The surface we are looking at belongs to a PqqD family protein from Sphingomonadaceae. At its centre, a helix runs out into a loop and then a strand, exposing both backbone groups and hydrophobic side chains. Stretches from near either end of the chain flank this patch, and an antibody Fv covers it.

Here is the target: MAGSQAIGCTMPLTLGSPVEGASRPSFHASLDGQAAIVELDSGAVFRLAKQATPGEIAEVLQSKREEIEDAATRLAGDGFITHRDGGVEILITALDL

And here is the starting design: VH: QVQLQESGPGLVKPSETLSLTCTVSGFSLTDYAGHWVRQAPGKGLEWLGVIMHNGYQRYNTPFTSRLTISVDTSKNQFSLKLSSVTAADTAVYYCARFSLSDDHHWGQGTLVTVSS VL: EIVLTQSPDFQSVTPKEKVTITCRASQSISTYLHWYQQKPDQSPKLLIKHASSLQSGIPSRFSGSGSGTDFTLTINSLEAEDAATYYCQQQSNGQATFGQGTKLEIK

Every structure and every effect on binding that follows is computed by a model that predicts and rates the interface, and none is measured. Numbering is sequential along each chain. Antibody residues carry the label VH or VL, and unlabelled residues belong to the target. Each variant is built on the current lead, the best design so far, beginning with the starting design.

## Variant 1: VL N93->T

We begin in CDR-L3, where VL N93 makes backbone hydrogen bonds with G79 and I81 and also bonds to T82. With threonine here, predicted affinity decreases. The backbone pairing survives, while the bond to T82 disappears. That loss need not be the cause, since threonine branches close to the backbone and may simply fit less comfortably.

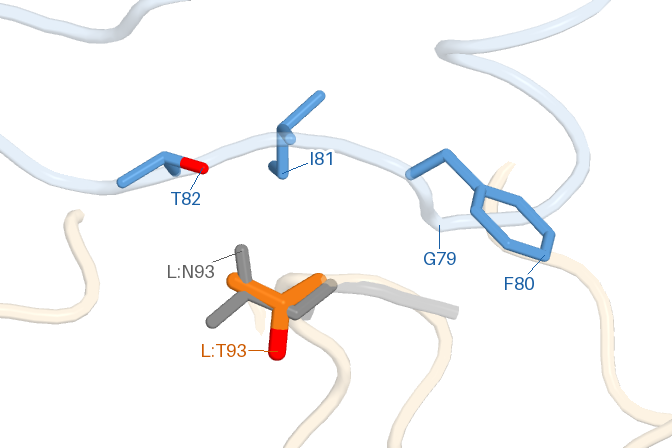
VL N93->T beside G79, I81 and T82, with the old side chain in gray, the new one in orange and target residues in blue. Each close-up shows one of several predicted models, with close polar atoms joined by dashes; the text counts only contacts that most of the models share.

## Variant 2: VH L100->Y

In CDR-H3, VH L100 rests against M11 and pairs its backbone with G77. Tyrosine is expected to reduce affinity sharply. The model can no longer place the antibody reliably, perhaps because the long, rigid ring overfills a space suited to leucine.

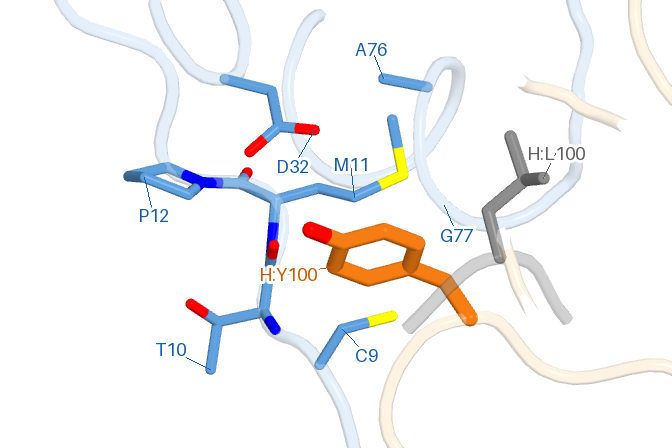
VH L100->Y, laid onto the earlier design's pose, near T10, M11 and G77.

## Variant 3: VH N54->Y and VL G94->L

VH N54 lies against L95, and VL G94 makes a backbone hydrogen bond with G79. When both grow, predicted affinity decreases steeply, and no dependable binding arrangement emerges. Crowding is plausible at either site, so we cannot assign the loss to one mutation.

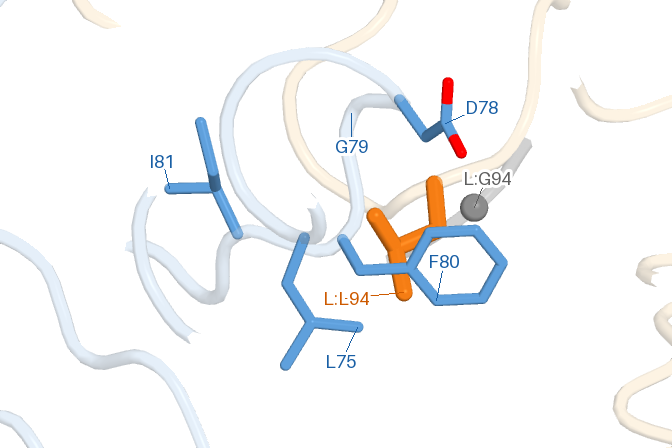
VL G94->L, laid onto the earlier design's pose, beside D78, G79 and F80.

## Variant 4: VL H50->Y

VL H50, in CDR-L2, contacts M11 and hydrogen-bonds to the target's D32. Exchanging its ring for tyrosine brings a large decrease in predicted affinity. The complex is too uncertain to read contacts from, but the larger ring may not fit beside M11.

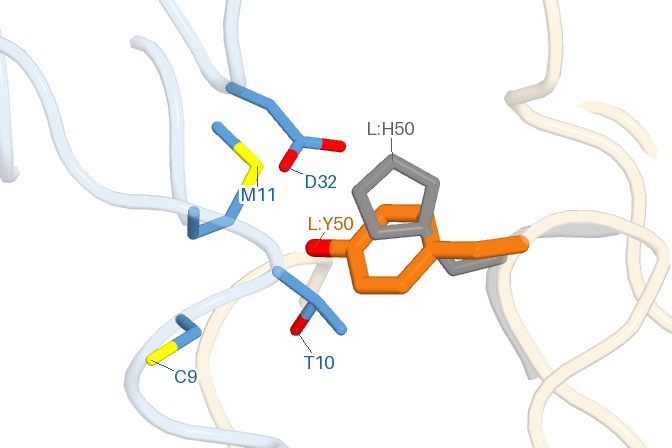
VL H50->Y with target residues C9, T10, M11 and D32.

## Variant 5: VL I29->K

Over in CDR-L1, VL I29 leans on H83. A lysine in its place is expected to reduce affinity greatly, and the antibody's position becomes uncertain. A likely reason is that a flexible, charged chain cannot support the loop as a compact hydrophobic one does. The starting design is still the current lead.

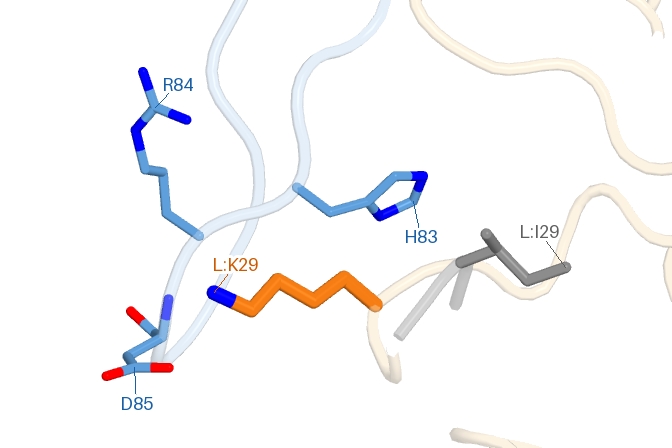
VL I29->K, laid onto the earlier design's pose, near H83, R84 and D85.

## Variant 6: VH D31->E and VH R58->P

VH D31 only grazes D78, and VH R58 has no lasting contact with the target. With both mutations, predicted affinity increases, and this variant becomes the current lead.

Neither new side chain adds a contact of its own. Instead, VH A33 now meets F80, and VH M52 reaches L75. The benefit therefore looks indirect, perhaps a resettling of the VH loops, and this comparison cannot separate the two mutations.

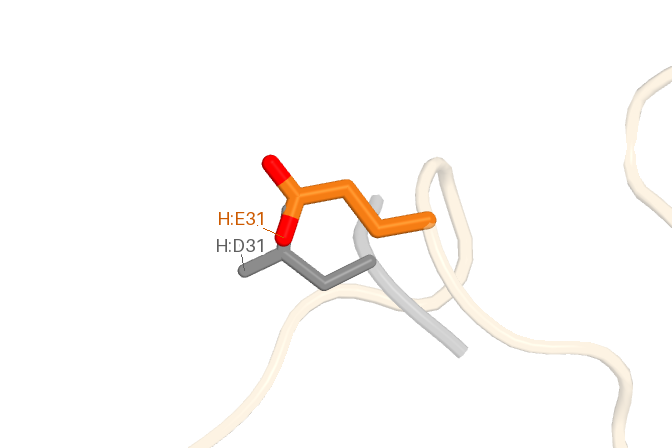
VH D31->E, with no target residue close enough to be drawn.

## Variant 7: VH H53->F

VH H53 sits in CDR-H2, just brushing L95. Phenylalanine produces a large decrease in predicted affinity and leaves the model without a reliable complex. So faint a contact does not explain this, although histidine's polar nitrogens may help hold the loop in shape.

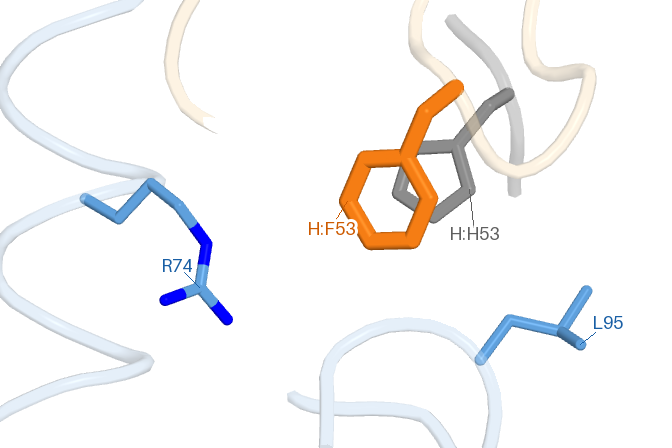
VH H53->F near R74 and L95.

## Variant 8: VH Y32->N and VL K49->S

VH Y32 lightly touches D78, while the framework residue VL K49 skims C9. Together, these mutations are expected to reduce affinity, so neither is kept.

VH N32 still grazes D78, and VL S49 now grazes G8. Elsewhere, VH M52 leaves L75 and VL H50 loses its hydrogen bond to the target's D32. The smaller side chains may give their neighbours less support, though either could be responsible.

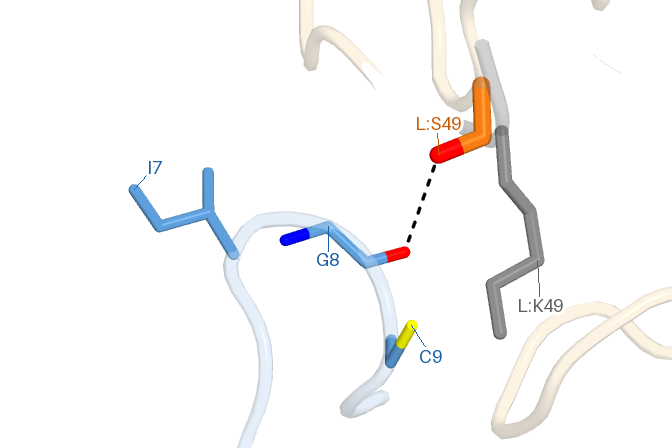
VL K49->S beside I7, G8 and C9.

## Variant 9: VH D102->F and VL S92->H

VH D102 makes no persistent target contact, and VL S92 is in glancing contact with G79, I81 and H83. With rings at both positions, predicted affinity decreases greatly. The model settles on no clear placement. Histidine might crowd the central loop of the target, or phenylalanine might disturb CDR-H3.

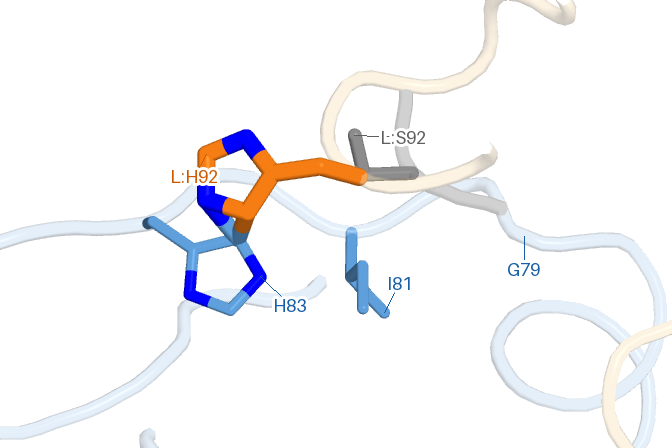
VL S92->H with G79, I81 and H83.

## Variant 10: VL K49->N

We return to VL K49, at the margin of C9, and change it alone. Predicted affinity is essentially unchanged, and the current lead keeps its lysine.

VL N49 sits more firmly against C9, VH S101 meets M11, and VL Q91 bonds to the backbone of D78. Meanwhile, the bond from VL H50 to the target's D32 goes. A busier interface does not necessarily earn a better prediction.

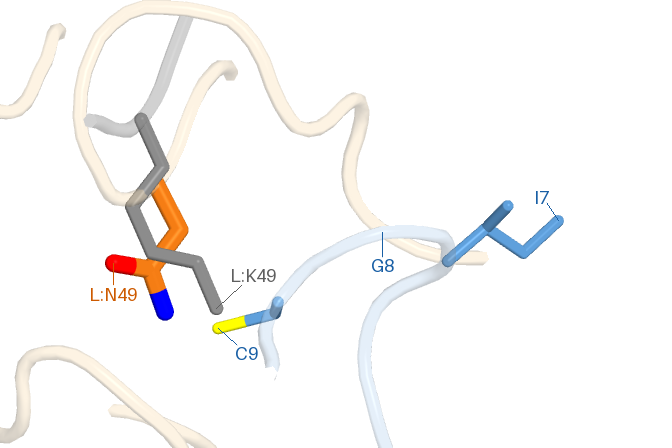
VL K49->N beside I7, G8 and C9.

## Variant 11: VL G94->S

VL G94, the backbone partner of G79, now receives a small side chain. This mutation is expected to reduce affinity severely, and the model offers no trustworthy complex. Since serine alone is enough, the position probably needs either glycine's small size or the backbone angles that glycine allows.

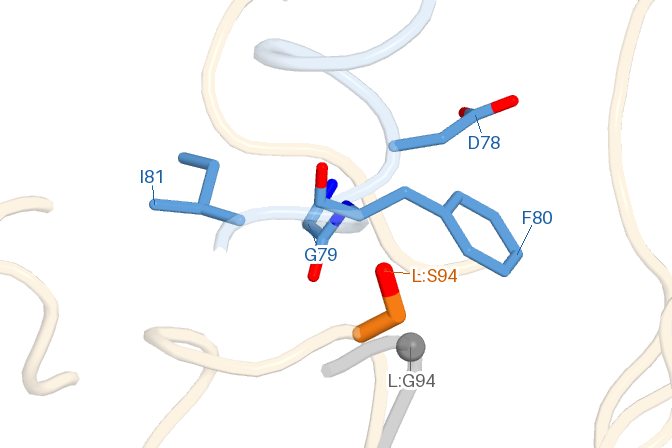
VL G94->S, laid onto the earlier design's pose, beside D78, G79, F80 and I81.

## Variant 12: VH A33->F and VH Y56->M

Both VH A33 and VH Y56 lie against F80, and here one gains a ring while the other loses one. The result is a steep decrease in predicted affinity, with no dependable placement. Phenylalanine may be too bulky for alanine's space, but we cannot rule out the methionine.

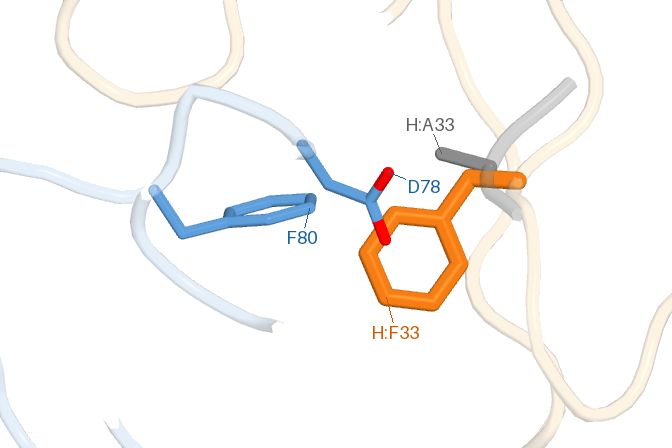
VH A33->F near D78 and F80.

## Variant 13: VL Q91->L

Back in CDR-L3, VL Q91 makes only slight contact with D78 and G79. Leucine is expected to enhance affinity, so it joins the current lead.

The leucine itself merely brushes G79 and I81. Around it, VH L100 gains contact with G79, VH S101 with M11, and VL I29 with H83, while VH A33 leaves F80 and VL H50 loses its bond to the target's D32. A hydrophobic residue here may help the neighbouring loops settle against the target.

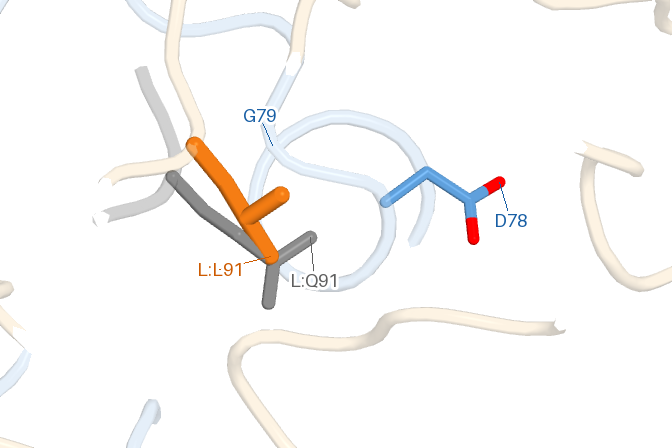
VL Q91->L beside D78 and G79.

## Variant 14: VH Y56->R

VH Y56, in CDR-H2, rests its ring on F80. With arginine, predicted affinity increases greatly, and we carry this mutation forward.

VH R56 keeps the F80 contact, extends to L75, hydrogen-bonds to the backbone of the target's L91 and forms a salt bridge with D96. Arginine probably suits this spot because its hydrocarbon stem can cross hydrophobic surface while its charged tip reaches polar partners. Nearby, the backbone of VH A33 bonds to D78 and VH P58 meets F80, although packing is lost between VH L100 and G77 and between VH S101 and M11.

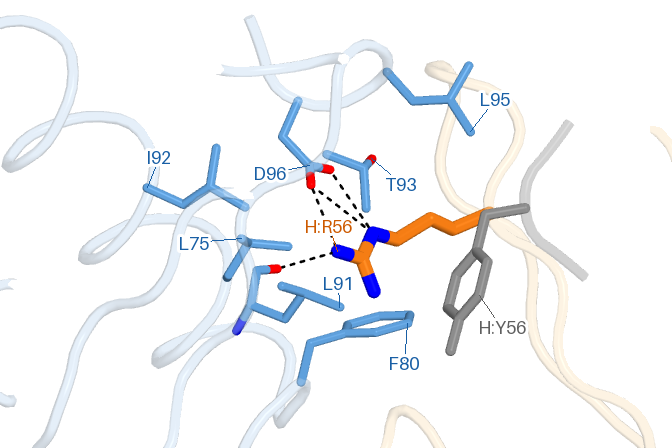
VH Y56->R among target residues L75, F80, L91 and D96.

## Variant 15: VL N93->Q

VL N93 still pairs with the backbone of G79 and I81, and it both touches and hydrogen-bonds to T82. Glutamine leaves predicted affinity about level, so asparagine stays.

The backbone pairing and the packing against T82 persist, but the hydrogen bond to T82 goes, as does a backbone bond between VH S101 and T10. Both threonine and glutamine lose the T82 bond, which suggests that threonine's drawback is its shape.

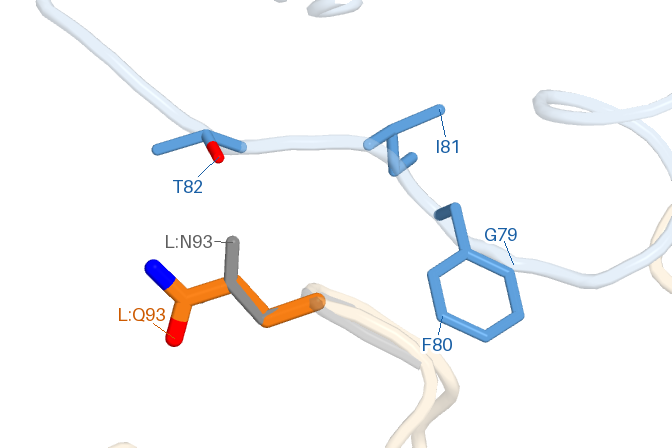
VL N93->Q beside G79, I81 and T82.

## Variant 16: VL Y32->F

VL Y32 nestles among M11, Q34, I81 and H83, with a hydrogen bond to Q34. Without its hydroxyl, predicted affinity holds steady, and the current lead is unchanged.

Phenylalanine keeps M11, I81 and H83 and trades Q34 for L31. The backbone bond between VH S101 and T10 is again absent. The ring, it seems, matters more than the hydroxyl.

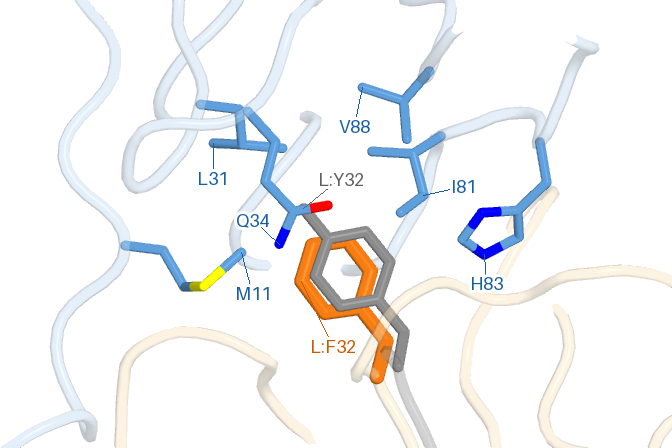
VL Y32->F among target residues M11, L31, Q34, I81 and H83.

## Variant 17: VH R56->G

Now we remove the side chain of VH R56, which spans the target's L75, F80, L91 and D96. Predicted affinity decreases, and arginine is retained. Glycine makes no sustained target contact, and VH S101 loses its backbone bond with T10. This supports the idea that the arginine side chain contributes directly.

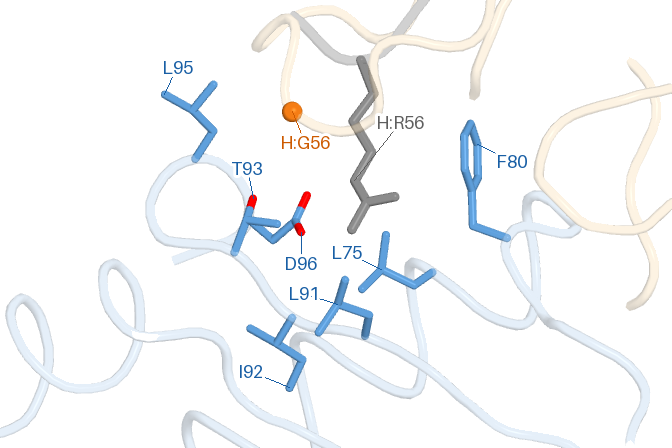
VH R56->G with target residues L75, F80, L91 and D96.

## Variant 18: VH E31->D

VH E31, which just reaches D78, returns to its original aspartate. Predicted affinity hardly moves, and the current lead keeps glutamate. Aspartate grazes D78 in the same way. That points to VH R58->P as the likelier source of the gain in variant 6, although the surrounding design has since changed.

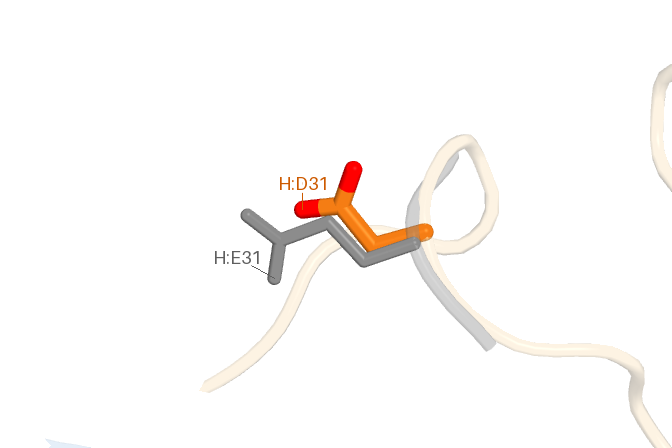
VH E31->D, with no target residue near enough to appear.

## The overall picture

The best design of the series is variant 14, which carries VH D31->E, VH Y56->R, VH R58->P and VL Q91->L. Its predicted affinity is far above that of the start, and its interface is modelled with confidence.

Here is its sequence: VH: QVQLQESGPGLVKPSETLSLTCTVSGFSLTEYAGHWVRQAPGKGLEWLGVIMHNGRQPYNTPFTSRLTISVDTSKNQFSLKLSSVTAADTAVYYCARFSLSDDHHWGQGTLVTVSS VL: EIVLTQSPDFQSVTPKEKVTITCRASQSISTYLHWYQQKPDQSPKLLIKHASSLQSGIPSRFSGSGSGTDFTLTINSLEAEDAATYYCQQLSNGQATFGQGTKLEIK

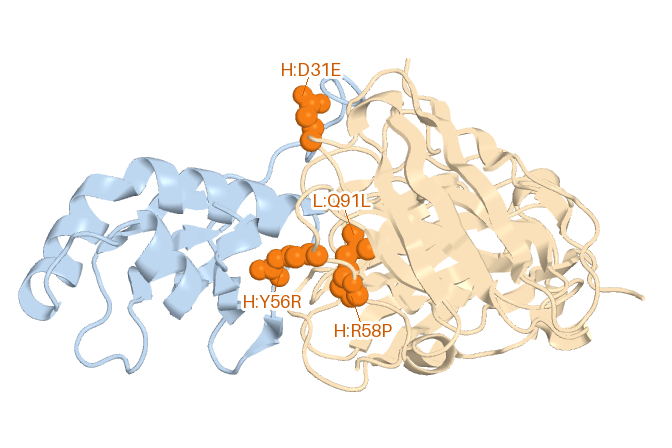
The whole final complex, with the target in pale blue, the antibody in pale orange and the side chains that differ from the start as orange spheres.

So what does this target want? The predictions favor backbone pairing with its central stretch, with VL N93 and VL G94 along G79 and I81, and VH L100 at G77. They prefer glycine at VL 94 and an amide side chain, asparagine or glutamine, at VL 93.

Around that pairing, they favor closely fitted side chains: leucine at VH 100 and histidine at VL 50 against M11, isoleucine at VL 29 by H83, tyrosine or phenylalanine at VL 32, and a supporting leucine at VL 91. Over L75 and F80, where VH M52 also lies, the clearest predicted gain comes from arginine at VH 56, which joins hydrophobic contact to a salt bridge with D96. Histidine at VH 53 and probably proline at VH 58 are worth keeping beside it, while VH 31 accepts either acid and VL 49 tolerates asparagine.

The predictions argue against bulkier rings next to M11, a lysine at VL 29, a threonine at VL 93, and even a small side chain at VL 94.